# Shaping a nanobody against glycine cleavage system protein H

We began with a 122-residue nanobody and its target, glycine cleavage system protein H from Clostridia.

The target sequence: MTEHTVLDGYFYTKDDTWVRKTETGSIRFGITDYAQQKLKRIEYLSLPDVGEKVGQFEALGEIESMKAVSELISPLTGQVKAVNGQATDTPSLVNQRPFETGWLLELDCEDFGAQTRALMDAAAYRAYRGQ

The starting nanobody: QVQLVESGGGLVQAGGSLRLSCAASGSISDIYRMGWYRQAPGKQRELVAVIAVGGVTRYADSVEGRSTISSDNAKNTVYLQLSSLKPEDTAVYYCNALVYNPDGPFSHSFYWGQGTQVTVSS

Computed backbone of the complex, before any changes:
């Protein structure tokens, strides 16, 4: 039995990303502990630039691991407010602390509450991944 | 294992309207977004409109204000209503669906229809 951390109060996608609201009202997004474990070492991240608009369930970038290159799918519609330069410079941070220093993007999202209707809470995500 | 079938294309006069349909079949319970893209001769394929599970829509700037995407869940069909059509709207219109697969992380697929031609004459 392999365990992975799921944080209460976060929302999740079936593509194994998490989102949370920050103290300033913007939304952070990253990949889950399950995802980083299954992908193994993350080698490269291709992320949109600050100011770009991204759409919920649209491709926004790429994640390359030792096992594969995969498209990153946005969990939300919004405008990119920040990109985690530490994670793009040192992708292993995504493996080490996927919820803390390993975040990927911060978004300005106008309809966050409405958009979470298509997302899972922590209990649903645990059930989805068999925990 | 989703099949998408477009319909509703054709020849229309500038200023006219058209309703495109995309019927989905197969493993449709895993569809999380459907939408429409278009490709004019010599140009790259571009987004027109999308609708996500949960009902959130997004439109390209070029069609905002004169297009509406909607869904009929009972028929597993999405529609794109285009109005005030212009010659630059001439393109092949493609239906697209995003499907998640639970077998591992980032296990998703984009499915495409065969396209339906829209031609707007002056």

Every structure and binding outcome here came from computation, and nothing was measured. Residues are numbered sequentially along each chain, not by an antibody scheme.

The nanobody's CDR1 and CDR2 gathered around the target's Phe57, beside a salt bridge from binder Arg58 to target Glu58. CDR3 reached past the target's Lys14 and Asp15 and set its own Phe106 into a largely hydrophobic pocket. Each candidate was compared with the parent sequence, meaning the best design up to that point.

## 1. Phe106→His

Binder Phe106 lay among the target's Ile31, Ala35, Leu39, Ile63, Ser70 and Leu72, its backbone hydrogen-bonded to Asp15. Probably, histidine left the binder holding the target far less tightly. No reliable binding pose emerged, suggesting that this greasy pocket was a poor home for a polar ring.

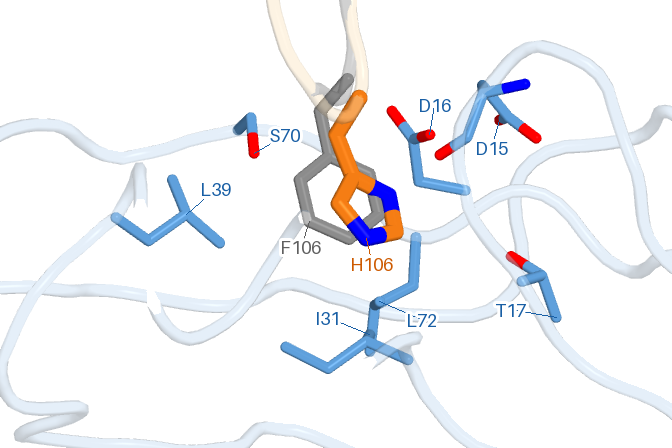
Phe106→His near target Ile31, Leu39 and Leu72, with the old side chain gray, the new one orange and target residues blue. The close-ups each come from a single predicted structure, whose polar contacts are dashed; the discussion ignores those that don't recur across predictions.

## 2. Asn101→Asp

In CDR3, Asn101 only grazed the target's Tyr128. The predicted outcome of the swap was a less stable complex. Aspartate found no steady partner, and binder Tyr32 lost its hydrogen bond to target Lys14. Binder Tyr100 also left target Asp15 and replaced Pro102 against target Tyr128, so the new charge may have unsettled the loop.

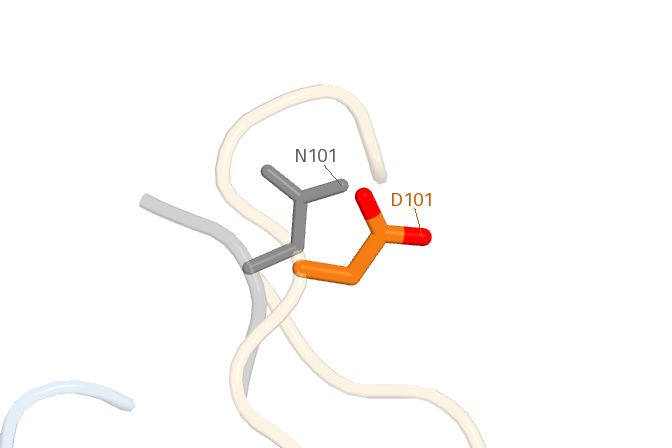
Asn101→Asp, with no target residue close enough to be drawn.

## 3. Gly104→Glu

Binder Gly104 brushed the target's Asp16, Tyr34 and Arg129. Against the parent sequence, glutamate likely lost on binding. It approached the target's Lys38, Lys67 and Arg129 without forming a salt bridge, while binder Pro105 slipped off target Leu39. Perhaps the loop needed glycine's flexibility to turn here.

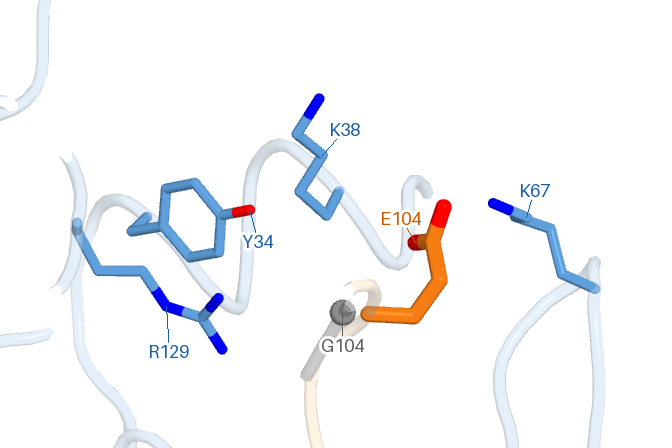
Gly104→Glu with target Tyr34, Lys38, Lys67 and Arg129.

## 4. Phe106→Lys

This candidate replaced the binder ring that sat among target Ile31, Leu39 and Ile63. Lysine probably weakened binding greatly. The model could not place the nanobody with confidence. Burying a charge among hydrocarbon side chains is costly, which plausibly explained the result.

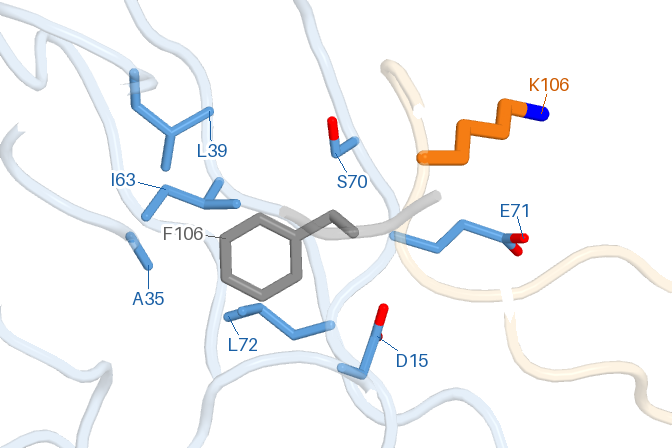
Phe106→Lys laid onto the earlier design's pose, with target Leu39, Ile63 and Leu72.

## 5. Ala52→Val + Pro102→Leu

Binder Ala52 touched target Phe57, while Pro102 rested on target Tyr128 and hydrogen-bonded through its backbone to Arg129. The computed outcome was a destabilized complex. Both new side chains kept those nonpolar contacts, but the bond to Arg129 disappeared. Losing proline's rigidity may have loosened CDR3, though the two swaps were not tested apart.

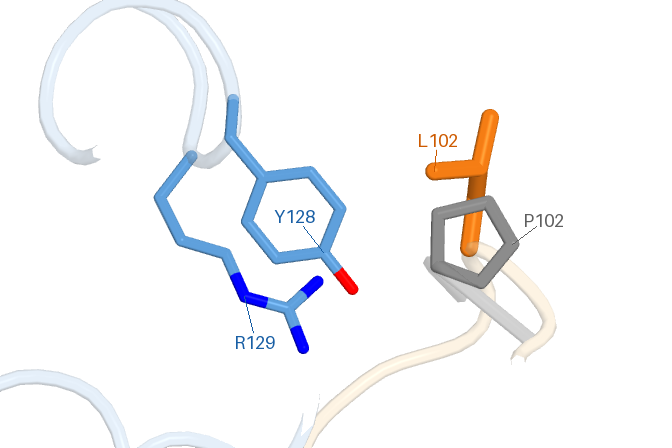
Pro102→Leu with target Tyr128 and Arg129.

## 6. Val50→Lys + Leu98→Ile

Binder Val50 sat just within reach of target Glu58, and Leu98 leaned on target Phe57. Against the parent sequence, the pair likely lost by a wide margin. No dependable pose was found. Lysine may have crowded the binder's Arg33 and Arg58, or isoleucine's branching may have fitted poorly beside the target's ring.

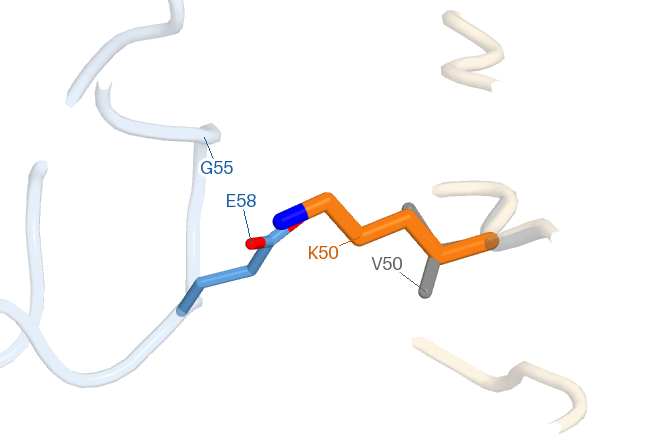
Val50→Lys laid onto the earlier design's pose, with target Gly55 and Glu58.

## 7. Tyr100→Asp

Binder Tyr100 spanned the target's Lys14, Asp15 and Phe57. Probably, aspartate left the nanobody binding much less tightly. The complex had no convincing pose. The swap removed a nonpolar surface and put a negative charge near target Asp15, and either could have hurt.

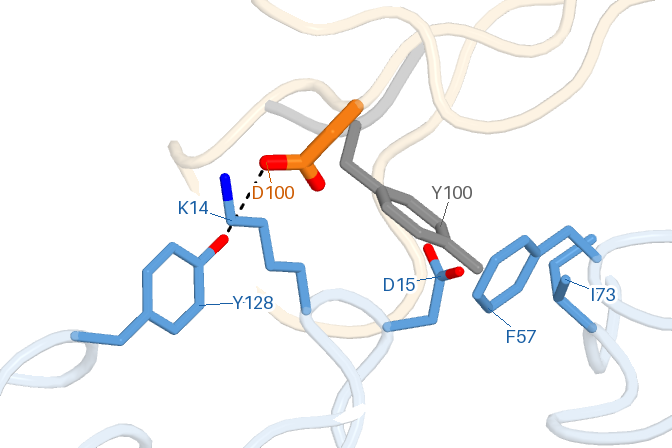
Tyr100→Asp with target Lys14, Asp15 and Phe57.

## 8. Tyr32→Leu + Tyr100→Pro

Both binder tyrosines touched the target's Lys14 and Phe57. Tyr32 also hydrogen-bonded to Lys14, and Tyr100 reached Asp15. The predicted outcome was a more stable complex, and this candidate became the parent sequence.

Leu32 kept the contact with Phe57, Pro100 kept the one with Lys14, and binder Ala52 gained target Gln56. Several other contacts vanished, including binder Phe110's with target Ile73, so the contacts alone did not explain the gain. Proline may have stiffened CDR3 in a useful shape, but neither swap could be credited separately.

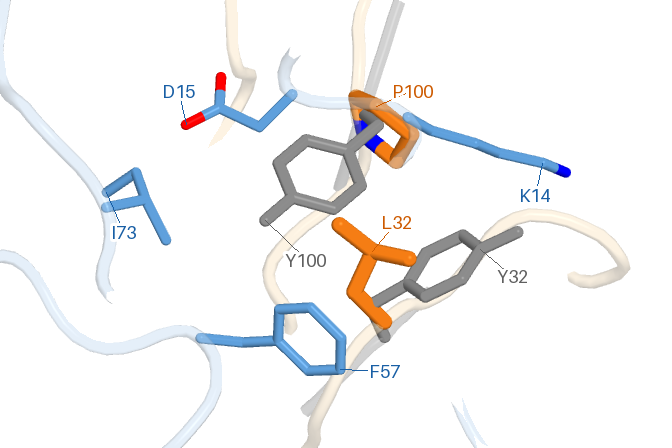
Tyr32→Leu + Tyr100→Pro with target Lys14, Asp15, Phe57 and Ile73.

## 9. Val56→Thr + Phe106→Leu

Binder Val56 lay against target Gln115, and Phe106 still filled the pocket around target Ile31 and Leu39. Against the parent sequence, this pair likely won on binding, and both swaps were carried forward.

Thr56 kept the Gln115 contact and added a hydrogen bond to target Gln56, as a valine-sized residue with a hydroxyl can. Leu106 no longer reached target Ile63 or Leu72, but stayed against Ile31, Ala35 and Leu39 and made a backbone hydrogen bond to Asp16. Either new bond might have contributed.

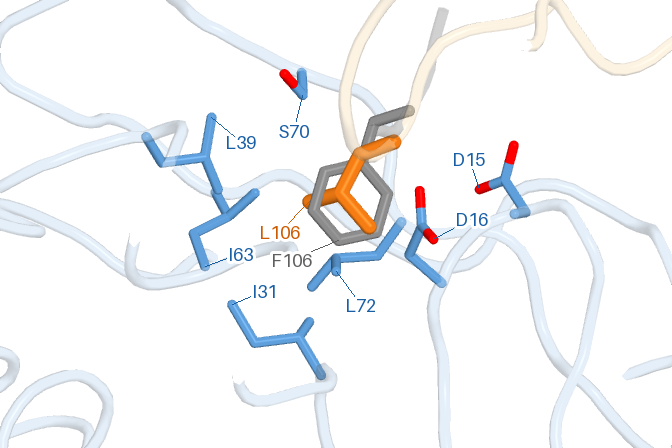
Phe106→Leu with target Asp16, Ile31, Leu39 and Ile63.

## 10. Val50→Arg + Ala52→His

Binder Val50 now pressed against target Glu58, and Ala52 against target Gln56 and Phe57. These swaps probably made binding far weaker, and the parent sequence stayed. No trustworthy pose remained. Both side chains grew where the proteins were already close, so crowding was a reasonable suspect.

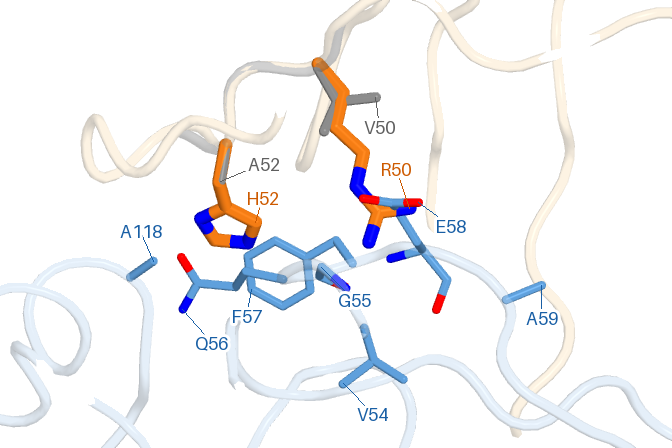
Val50→Arg + Ala52→His laid onto the earlier design's pose, with target Gln56, Phe57 and Glu58.

## 11. Gly104→Phe + Leu106→Tyr

Binder Gly104 now made a backbone hydrogen bond to target Arg129, and Leu106 sat in the pocket, bonded to target Asp16. The modelled outcome was a less stable complex.

Phe104 met the target's Lys38, Leu39 and Ala68. Tyr106 hydrogen-bonded to target Thr17 but lacked leucine's contacts with Ala35 and Leu39. Both earlier backbone bonds were gone, suggesting that the rings had gained their contacts by displacing the loop.

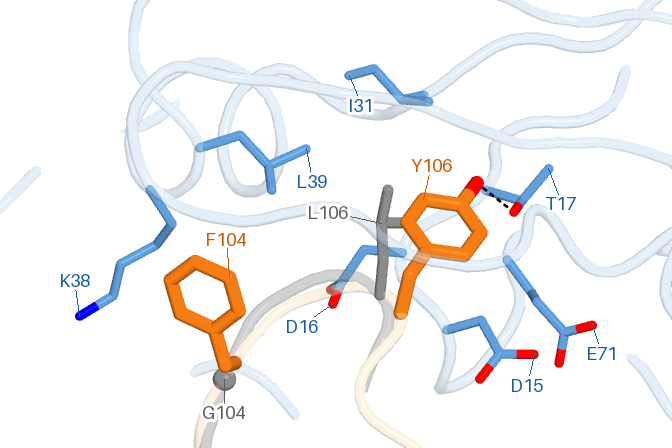
Gly104→Phe + Leu106→Tyr with target Thr17, Ile31, Lys38 and Leu39.

## 12. Leu98→Ala + Gly104→Thr

Binder Leu98 touched target Phe57, and Gly104 held its backbone bond to target Arg129. Against the parent sequence, the candidate likely lost on binding. Neither new residue kept a steady target contact, and binder Leu106 lost its bond to target Asp16. Alanine was presumably too short to reach Phe57, while threonine may have strained the turn.

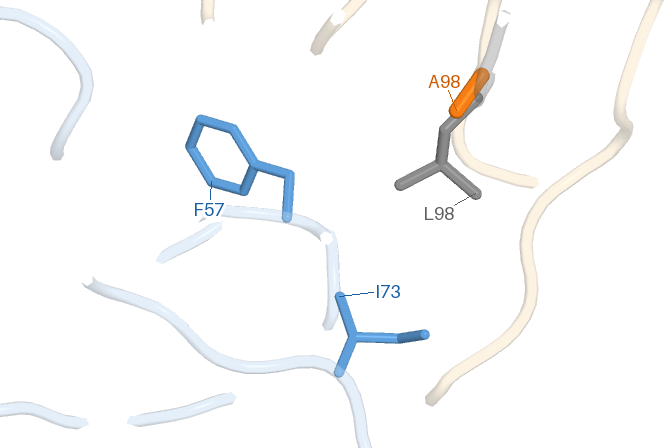
Leu98→Ala with target Phe57 and Ile73.

## 13. His108→Arg

Binder His108 hydrogen-bonded to the target's Asp15 and Glu71 and rested against Ile73. Probably, arginine left the binder attached less tightly.

It did form a salt bridge with Asp15 and a hydrogen bond to Glu71's backbone. However, binder Leu98 left target Phe57, and binder Pro102 left target Tyr128. Making room for the longer side chain apparently cost more than the charge pair returned.

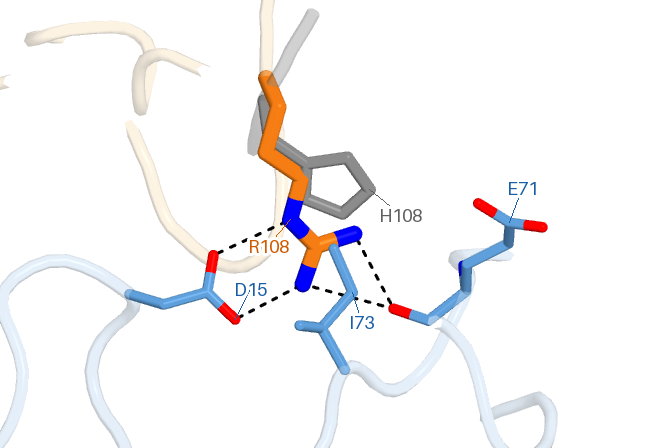
His108→Arg with target Asp15, Glu71 and Ile73.

## 14. Leu32→Met + Leu106→Trp

Binder Leu32 touched target Phe57, and Leu106 occupied the pocket beside target Asp16. The predicted outcome was a greatly destabilized complex.

Met32 kept Phe57 and added target Asp15. Trp106 reached target Ile63 and Leu72 but gave up the Asp16 bond, while binder Pro102 and Pro105 lost target Tyr128 and Leu39, respectively. The bulky indole may have pushed CDR3 out of position, although methionine's share was unknown.

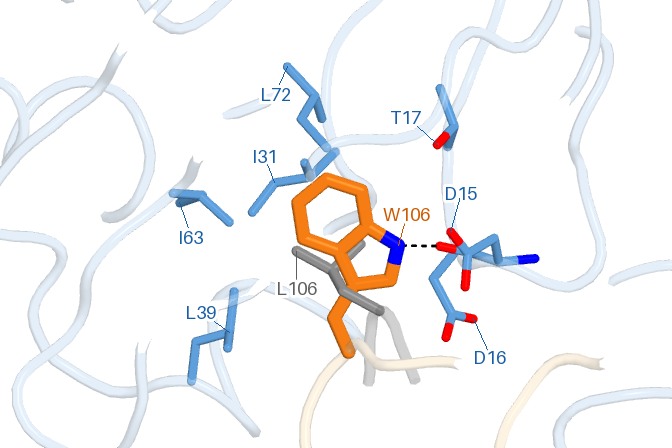
Leu106→Trp with target Asp16, Ile31, Leu39, Ile63 and Leu72.

## 15. Thr56→His + Ser107→Trp

Binder Thr56 hydrogen-bonded to target Gln56 and touched Gln115, while Ser107 only skimmed target Asp15. Against the parent sequence, the pair likely lost heavily on binding.

His56 traded the Gln56 bond for one to target Thr77. Trp107 made only glancing contact, and its neighbor Leu106 lost the bond to target Asp16. Tryptophan seemed to add bulk without finding a surface to cover, though either swap could have caused the drop.

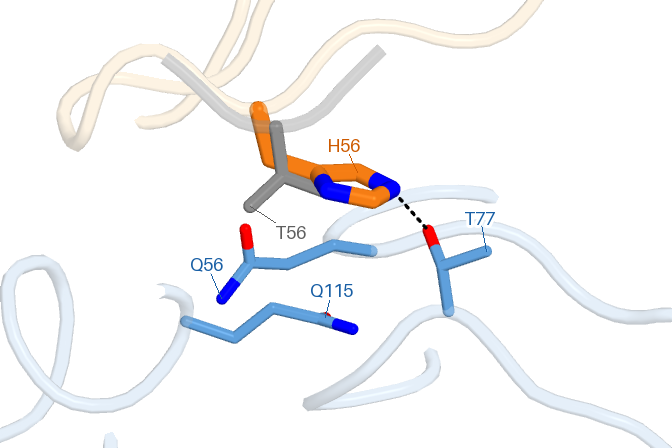
Thr56→His with target Gln56, Thr77 and Gln115.

## 16. Leu32→Val

Binder Leu32 lay against target Phe57. Probably, valine left the nanobody binding about as tightly, and the parent sequence kept its leucine. Valine touched the same ring and nothing else shifted, suggesting that either aliphatic side chain sufficed.

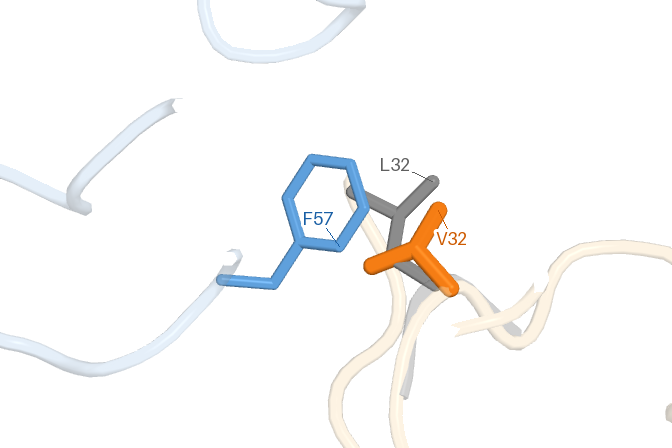
Leu32→Val with target Phe57.

## 17. Val50→Ala

Binder Val50 sat against target Glu58. The computed outcome of the swap was a more stable complex, and this candidate became the parent sequence.

Alanine itself scarcely met Glu58. Binder Arg33, however, exchanged its hydrogen bond to target Phe57's backbone for a salt bridge with Glu58, and binder Arg58 settled against that glutamate too. Trimming valine appeared to make room for the arginines, consistent with the poor predictions for both candidates carrying long side chains here.

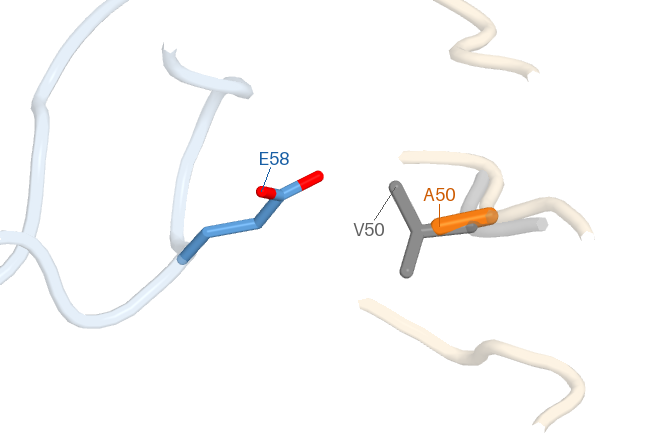
Val50→Ala with target Glu58.

## The resulting design

The best design overall carried Tyr32→Leu + Val50→Ala + Val56→Thr + Tyr100→Pro + Phe106→Leu. It was predicted to bind far better than the start, with a confidently modelled interface.

Its sequence: QVQLVESGGGLVQAGGSLRLSCAASGSISDILRMGWYRQAPGKQRELVAAIAVGGTTRYADSVEGRSTISSDNAKNTVYLQLSSLKPEDTAVYYCNALVPNPDGPLSHSFYWGQGTQVTVSS

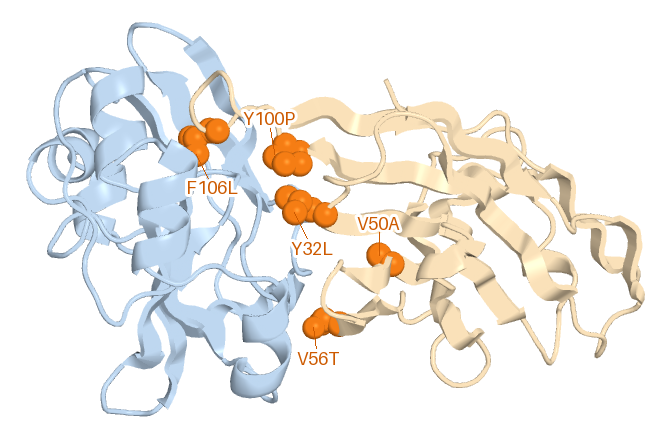
The whole final complex, with the target pale blue, the binder pale orange and the side chains that differ from the start as orange spheres.

## What this target wants from a binder

The predictions favored a moderately sized hydrophobic side chain at binder position 106, in the pocket lined by target Ile31, Ala35 and Leu39. Leucine and phenylalanine both fitted. Histidine and lysine fared very poorly, and candidates carrying tyrosine or tryptophan also lost ground.

Around target Phe57, the models favored compact nonpolar binder residues: leucine or valine at 32, alanine at 52 and leucine at 98. Target Glu58 was best served by binder Arg33 and Arg58, with a small alanine at 50 leaving them space. Binder Thr56 offered a hydroxyl to target Gln56, and His108 bridged target Asp15 and Glu71.

In CDR3, the favored design kept glycine at 104 and prolines at 100, 102 and 105, along with backbone bonds to target Asp16 and Arg129. The predictions argued against acidic residues at binder positions 100, 101 and 104, and against larger side chains that gained a local contact at the expense of the loop's other contacts.